Swap by swap: a minibinder against a PqqD family protein

The target was a PqqD family protein from an unclassified Sphingomonas species, and the sequence shown may be only one of its domains.

Target sequence: MTQTIAAETLLSASPDAIMSDVDGEIMLICVTSGRYYGLDAVGSEIWRRLQEPIRFADLAQALKSHFRGDGSIIEREASDFVSKLADRGLVTSA

Starting binder: SKEEVVERLSRNALRLATIYRNTGNPVVYRILEDHFKLLREASGASEEEARRRLEELEREIAANVPGFKKVKPPGGFIYEFYQ

This is the structural model for those sequences.
């Protein structure tokens, strides 16, 4: 089920997610679920930007400035990825 | 087996992450990073090489992380890998 993130939603990495940057790719572990994840380069870039609270609109704009490609595709993929992290307890929203 | 090595790495990583979340200890974080590095590289390493590296990391834990075995992760002992 795909969820759309509202532009004003304030997002940040969950305090339950512990990250390690292994040669430019991030590994995450959620200490409450006991699950861990490897992120690819794009996911790692998104995760780095979630270490401080950020509005989704600002995150999407930063990603459009960072990556080449169609901005609406970048925004949709960012929304999908953040939703997946939130479903796994790795991102909090306000 | 290599599966056993990966399982031990995963269990160690969960405990180290729990300790780091609770303490902020940068030495614990460094050892956690080394576990994640080996977890990522284990598929390309022989079982013997992966086990040797795991044993080195466990010696670092013993030397630098007092009370490691007494820490229980909040989620229990369920250890899973996702990509």
């Amino acid at each position: 089920m795909t969820q759309t993130i509202a532009a004003e939603t304030l997002l940040s990495a969950s305090p339950d997610a512990i990250m390690s940057d292994v040669d430019g790719e991030i590994m995450l572990i959620c200490v409450t679920s006991g699950r861990y994840y490897g992120l690819d380069a794009v996911g790692s870039e998104i995760w780095r930007r979630l270490q401080e609270p950020i509005r989704f609109a600002d995150l999407a704009q930063a990603l459009k400035s960072h990556f080449r490609g169609d901005g609406s595709i970048i925004e949709r993929e960012a929304s999908d990825f953040v939703s997946k992290l939130a479903d796994r307890g790795l991102v909090t929203s306000a | 087996s290599k599966e056993e090595v990966v399982e031990r790495l995963s269990r160690n990583a969960l405990r180290l992450a729990t300790i780091y979340r609770n303490t902020g200890n940068p030495v614990v974080y460094r050892i956690l990073e080394d576990h994640f590095k080996l977890l990522r590289e284990a598929s390309g390493a022989s079982e013997e090489e992966a086990r040797r590296r795991l044993e080195e990391l466990e010696r670092e834990i013993a030397a630098n992380v007092p009370g490691f075995k007494k820490v229980k992760p909040p989620g229990g002992f369920i250890y899973e890998f996702y990509q």

Every structure and every outcome described here was computed by a model, and none has been checked by experiment.

The first design made one swap, Ile78 to Ser. Ile78 sat in a binder loop, where it only grazed the target's Ser33 and Gly34. For binding to the target, the swap was predicted to be beneficial, so it was carried forward. Ser78 still did no more than brush Gly34. A likely reason is that a greasy side chain with almost nothing to cover it gains little, while a small polar one is at ease there.

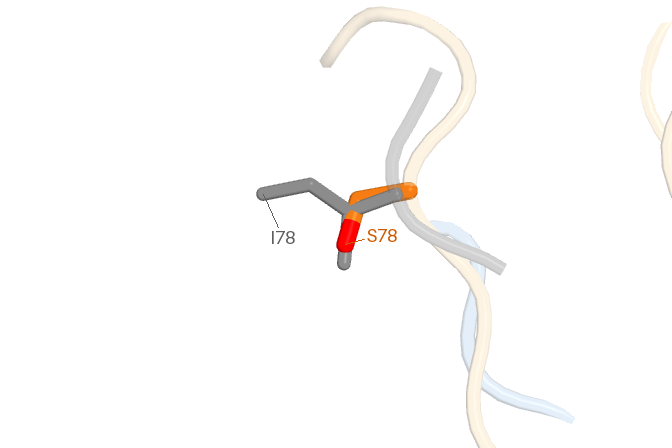
Ile78 to Ser in close-up, with the old side chain gray and the new one orange; target residues would be blue, but none lies close enough to be drawn. Throughout, dashed lines are the polar contacts of just the one model drawn; some don't hold up in repeat predictions, and the text doesn't count them.

Next, consider Glu33 to His, on the binder's second helix. Glu33 skimmed the target's Ser20, Asp21 and Val22. Relative to the incumbent, the predicted affinity was raised, and His33 joined Ser78 in the new incumbent. The histidine hydrogen-bonded to Ser20 and rested against Val22. Removing a negative charge from the neighborhood of Asp21 probably helped too.

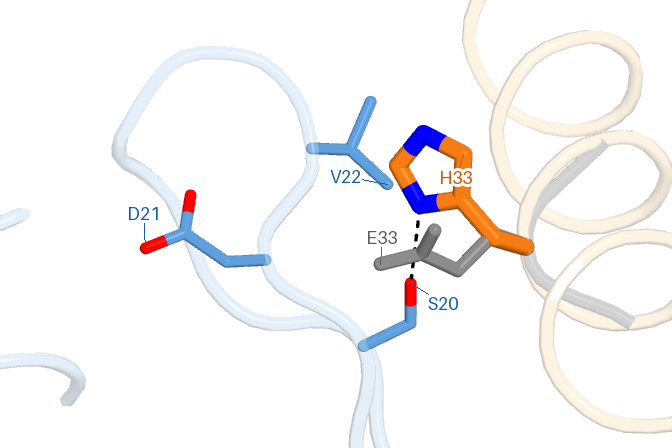
Glu33 to His, beside the target's Ser20, Asp21 and Val22.

The following design combined Leu14 to Val, Arg21 to Phe and Pro73 to Val. On the first helix, Leu14 lay against the target's Ile29, Val31 and Gly34, while Arg21 formed a salt bridge with Asp16 and covered Ile18 and Val31. Pro73, in a loop, grazed Val31. Given these swaps, binding was predicted to drop, so the incumbent stayed. Val14 reached only Gly34, Phe21 kept its two greasy neighbors but lost the salt bridge, and Val73 held no steady contact. Shorter reach at 14 and lost charge pairing at 21 are both plausible causes, and this design cannot separate them.

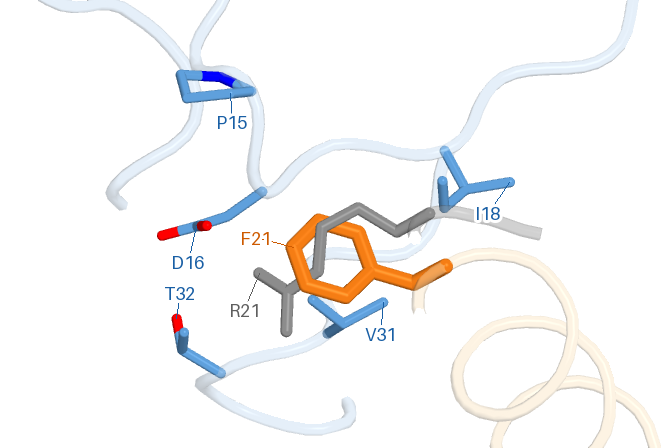
Arg21 to Phe, near the target's Pro15, Asp16, Ile18, Val31 and Thr32.

Another triple changed Leu14 to Phe, Gly75 to Leu and Phe81 to Leu. Leu14 had the contacts just described, Gly75 skimmed Val31 and Thr32 from its loop, and Phe81, on the binder's strand, lay against Met27, Tyr36 and Gly38. With these swaps, the modelled association with the target seemed to deteriorate, and the incumbent was kept. Phe14 held all three of its partners, but Leu75 lost touch and Leu81 merely grazed Gly38. The smaller, non-aromatic side chain at 81 may have given up useful surface, though the blame remains shared.

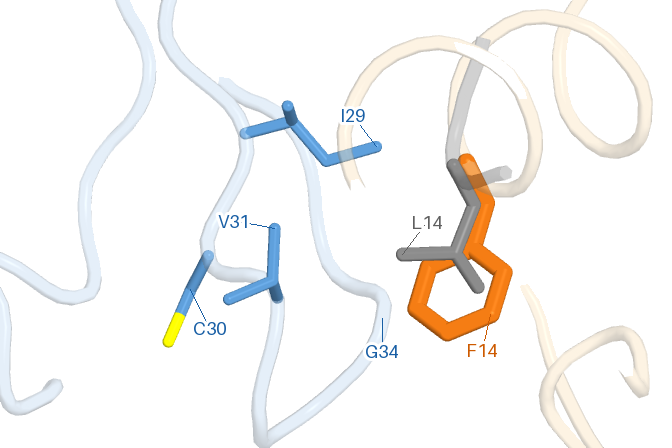
Leu14 to Phe, against the target's Ile29, Cys30, Val31 and Gly34.

Arg21 to Phe then appeared by itself, replacing the arginine that paired with Asp16 and lay over Ile18 and Val31. Arg21 to Phe: predicted binding deteriorated versus the incumbent, which stayed in place. Phe21 again covered Ile18 and Val31, so the missing piece was the salt bridge. Because nothing else was changed, this design suggests that the positive charge facing Asp16 matters in its own right.

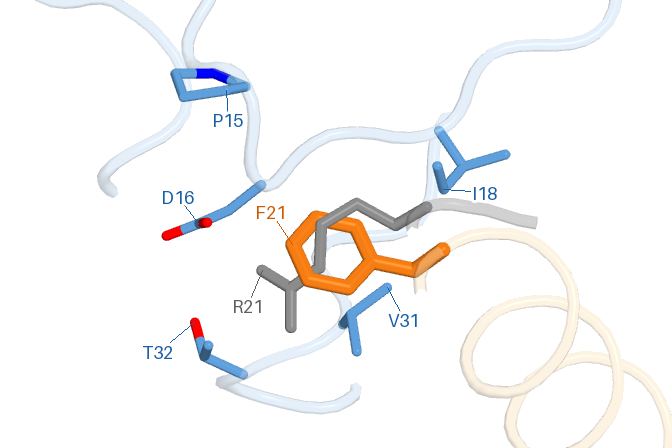
Arg21 to Phe as a single swap, with the target's Pro15, Asp16, Ile18, Val31 and Thr32.

The next design joined Pro74 to Asn, Glu80 to Phe and Phe81 to Leu. Pro74 rested on the target's Val31 and Thr32. Glu80 formed a salt bridge with Arg35 and a backbone pairing with Tyr36, and Phe81 touched Met27, Tyr36 and Gly38. Against the target, this variant was predicted to perform worse than the incumbent, which remained. Asn74 kept only Thr32, Leu81 kept only Gly38, and Phe80 exchanged the salt bridge for contact with Tyr37. Lost nonpolar cover and lost charge pairing may both have contributed.

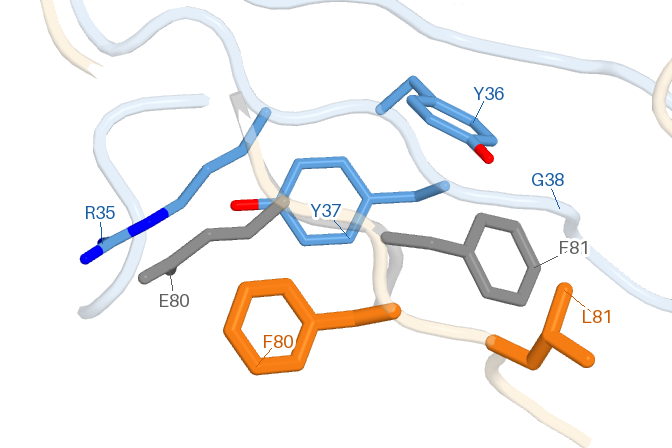
Glu80 to Phe and Phe81 to Leu, near the target's Arg35, Tyr36, Tyr37 and Gly38, with the old binder laid onto the new pose.

Leu14 to Val, Arg21 to Gln and Phe36 to Ile came together next. Leu14 and Arg21 had their usual partners, and Phe36, on the second helix, filled a patch formed by Ser20, Met27 and Ile29. For binding to the target, this trio was predicted to be strongly detrimental, and the incumbent held. Val14 again reached only Gly34. Gln21 found a hydrogen bond to the backbone of Pro15 but had no charge to offer Asp16, and Ile36 lost Ile29. Several weakened contacts at once may explain the size of the drop, but no single swap can be blamed.

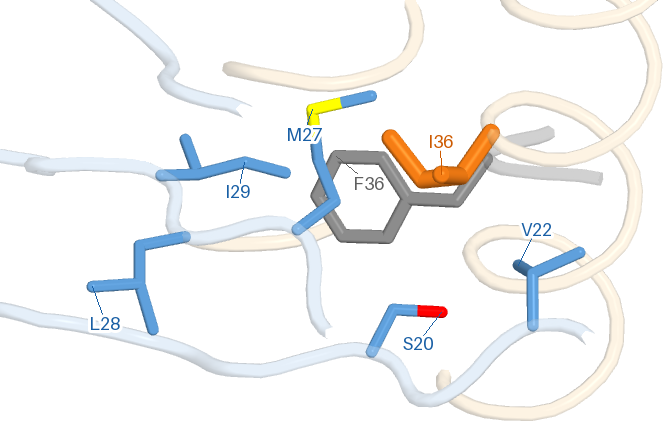
Phe36 to Ile, with the target's Ser20, Val22, Met27, Leu28 and Ile29.

Consider Arg21 to Asp, a lone swap that reversed the charge facing the target's Asp16. Relative to the incumbent, the predicted affinity was lowered, and Arg21 stayed. Asp21 only skimmed Ile18 and Val31, and the salt bridge was gone. Two negative charges near each other would be expected to repel, and the shorter side chain also covers less.

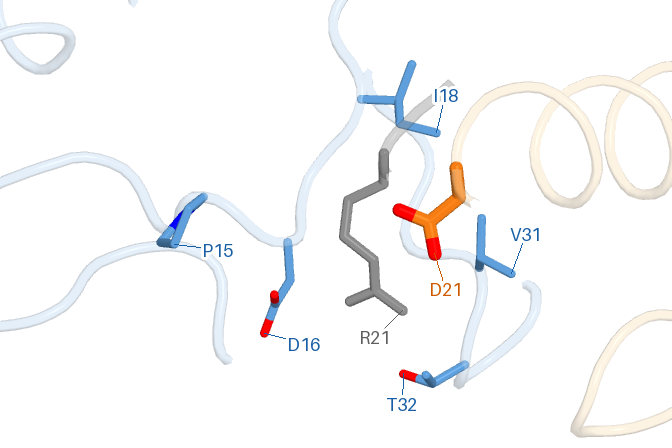
Arg21 to Asp, with the target's Pro15, Asp16, Ile18, Val31 and Thr32.

Glu41 to Lys also reversed a charge, this time on the second helix, where Glu41 sat near the like-charged Asp23 of the target. Given this swap, binding was predicted to stay level, and the incumbent was left unchanged. Lys41 made no steady contact, and the neighboring Lys37 lost its salt bridge with Asp23. Relief from one repulsion may have been offset by the loss of that attraction.

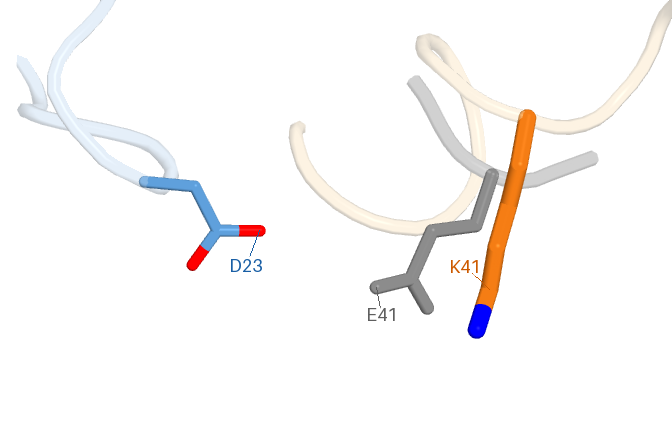
Glu41 to Lys, near the target's Asp23.

Gln83 to His altered the binder's final residue, which did little more than brush the target's Gly38. With this swap, the modelled association seemed to hold, and the incumbent was kept. His83 brushed Gly38 in the same way, so a flat result is what one might expect from a residue at the margin.

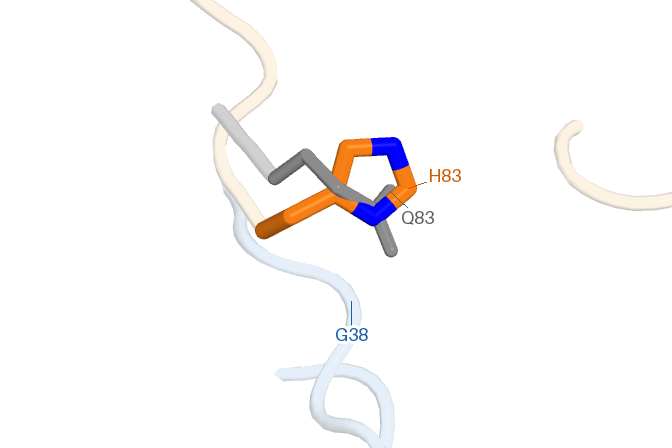
Gln83 to His, near the target's Gly38.

Ala13 to Leu, Leu14 to Met and Arg40 to Ser formed the next design. Ala13 grazed Ile29, Leu14 covered Ile29, Val31 and Gly34, and Arg40 paired with the target's Glu25 while lying along Met27. Ala13 to Leu with Leu14 to Met and Arg40 to Ser: predicted binding deteriorated greatly versus the incumbent, which stayed. The whole binder shifted. Met14 lost Val31, and Ser40 only grazed Val22. Serine is too short and carries no charge to answer Glu25, a likely part of the loss, though the swaps were not tested apart.

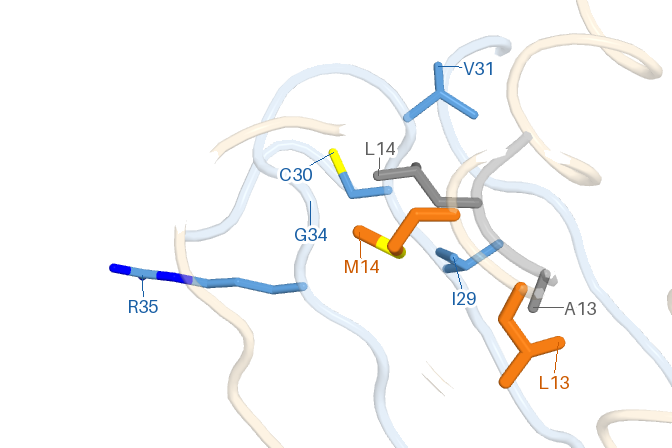
Ala13 to Leu and Leu14 to Met, with the target's Ile29, Cys30, Val31, Gly34 and Arg35.

Ser78 to Gln, Tyr79 to His and Glu80 to Phe then changed three neighbors. Ser78 and Tyr79 made only glancing contacts around Ser33 and Gly34, while Glu80 held Arg35 by a salt bridge and Tyr36 through the backbone. Against the target, this variant was predicted to perform on par with the incumbent, so nothing was carried forward. Gln78 and His79 still only grazed the surface. Phe80 lost both of Glu80's bonds but lay against Gly34 and Tyr36, and that aromatic contact may have made up for them.

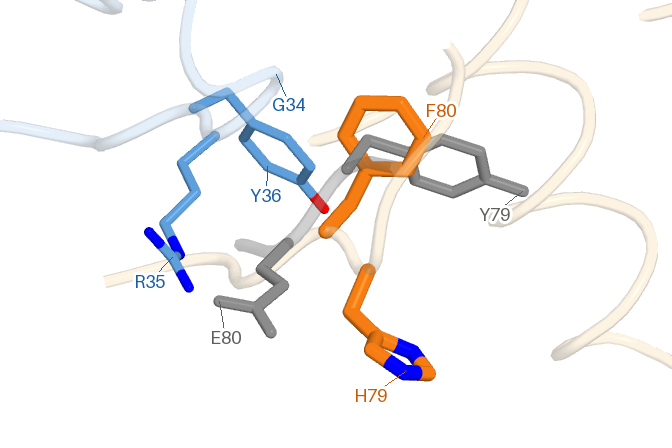
Tyr79 to His and Glu80 to Phe, with the target's Gly34, Arg35 and Tyr36.

Ser10 to Arg, Ala17 to Val and Tyr82 to Asn spanned two regions. Ser10 hydrogen-bonded to Tyr36, Ala17 nestled against Ile18, and Tyr82 lay along Arg35 and Tyr37 while its backbone paired with Tyr36 and Gly38. For binding to the target, the trio was predicted to be severely detrimental, and the incumbent stayed. The model could not settle on a placement for this binder, so there are no new contacts to interpret. Larger side chains at two snug positions are one possible cause.

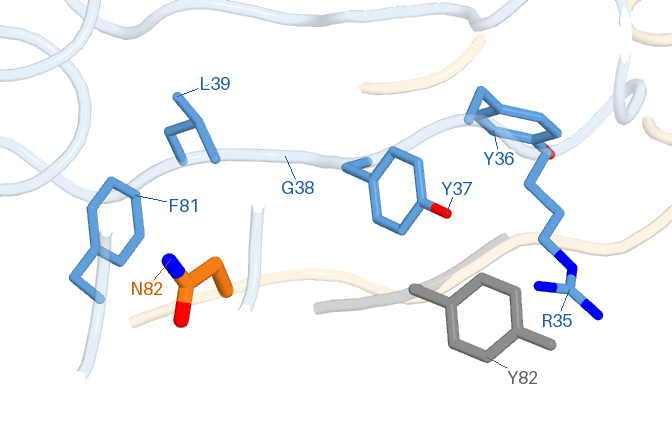
Tyr82 to Asn, with the target's Arg35, Tyr36, Tyr37, Gly38, Leu39 and Phe81, the variant being laid onto the earlier design's pose.

Consider Tyr29 to His, Tyr79 to His and Tyr82 to Arg. Tyr29, on the second helix, hydrogen-bonded to the backbone of Met19. Tyr79 barely met Gly34, and Tyr82 had the strand contacts just described. Relative to the incumbent, the predicted affinity was raised, and all three swaps were carried forward. His29 kept the bond to Met19 and added contact with Ser20, while His79 touched nothing steadily. Arg82 only skimmed Arg35 and Tyr36, and several strand bonds disappeared. The contacts do not fully explain the gain, and none of the three swaps can claim it alone.

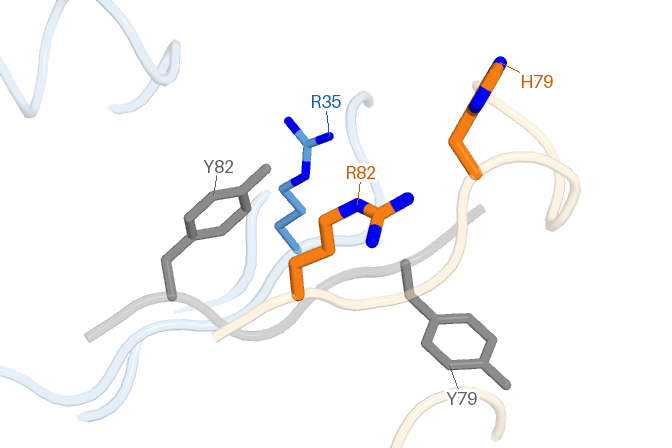
Tyr79 to His and Tyr82 to Arg, near the target's Arg35, with the old binder laid onto the new pose.

Ala17 to Glu, Leu39 to Tyr and Arg40 to Val followed. Ala17 rested on Ile18, and Leu39 on Tyr36. Arg40 hydrogen-bonded to the backbone of Val22 and lay along Glu25 and Met27. Given these swaps, binding was predicted to drop sharply, and the incumbent was kept. Again the model found no reliable placement. A charge set against greasy Ile18 and the loss of one facing Glu25 are both reasonable suspects.

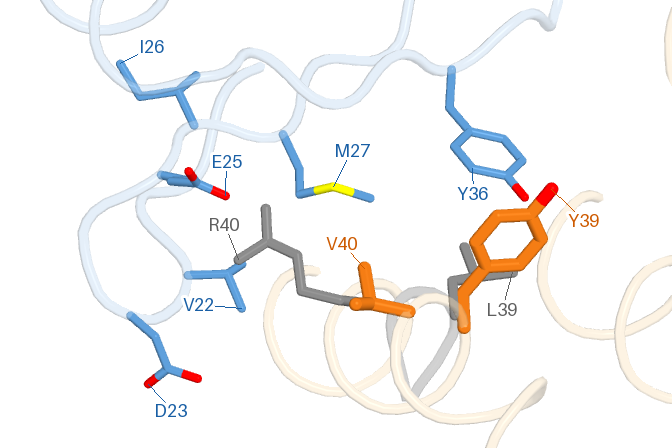
Leu39 to Tyr and Arg40 to Val, with the target's Val22, Asp23, Glu25, Ile26, Met27 and Tyr36, the variant being laid onto the earlier design's pose.

His33 to Asp, Pro74 to Arg and Arg82 to Phe made up another design. His33 lay against Val22, Pro74 covered Val31 and Thr32, and Arg82 skimmed Arg35 and Tyr36. With these swaps, the modelled association seemed to deteriorate, and the incumbent stood. Phe82 settled among the target's Tyr37, Leu39, Phe81, Leu85 and Arg88, and Asp33 bonded to Ser20, but Arg74 only grazed its old partners and the binder shifted. Asp33 also returned a negative charge to the area around Asp21, which may have hurt.

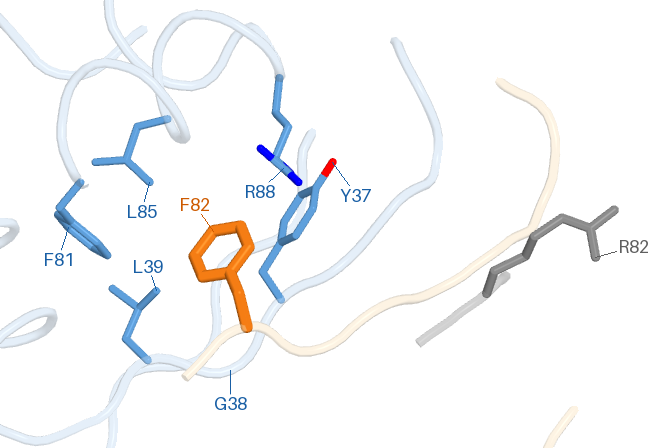
Arg82 to Phe, with the target's Tyr37, Gly38, Leu39, Phe81, Leu85 and Arg88, the old binder being laid onto the new pose.

That was the last design, and the overall best was the one carrying Ile78 to Ser, Glu33 to His, Tyr29 to His, Tyr79 to His and Tyr82 to Arg. It was predicted to bind far better than the starting binder.

Best binder: SKEEVVERLSRNALRLATIYRNTGNPVVHRILHDHFKLLREASGASEEEARRRLEELEREIAANVPGFKKVKPPGGFSHEFRQ

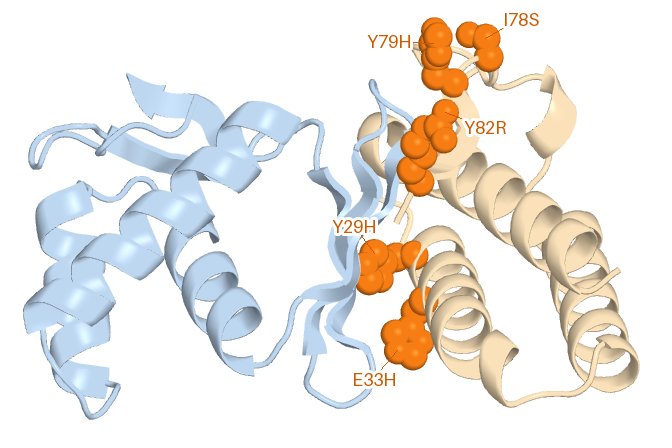
The whole final complex, with the target pale blue, the binder pale orange and the side chains that differ from the start shown as orange spheres.

What does this target want from a binder? The predictions favor a positive charge at position 21, facing the target's Asp16: both single swaps that removed it, to Phe and to Asp, lost ground. They also favor His over Glu at 33, beside Ser20, Asp21 and Val22, and a small polar Ser over Ile at 78, where the target offers little to cover a greasy side chain.

Other preferences are less certain, because the swaps came in groups. Leu at 14 and Phe at 36 cover the greasy patch around Ile29, and every design that replaced either one was predicted to be worse. The same held for Phe81, for Pro74 over Val31 and Thr32, for small Ala17 against Ile18, and for Arg40 near Glu25. His at 29 appeared only in a favorable group. Positions 41 and 83 look tolerant, at least of the single swaps tried. The model's advice, then, is to keep nonpolar side chains over the greasy patch, answer Asp16 and Glu25 with positive charge, and avoid adding negative charge near Asp16 or Asp21.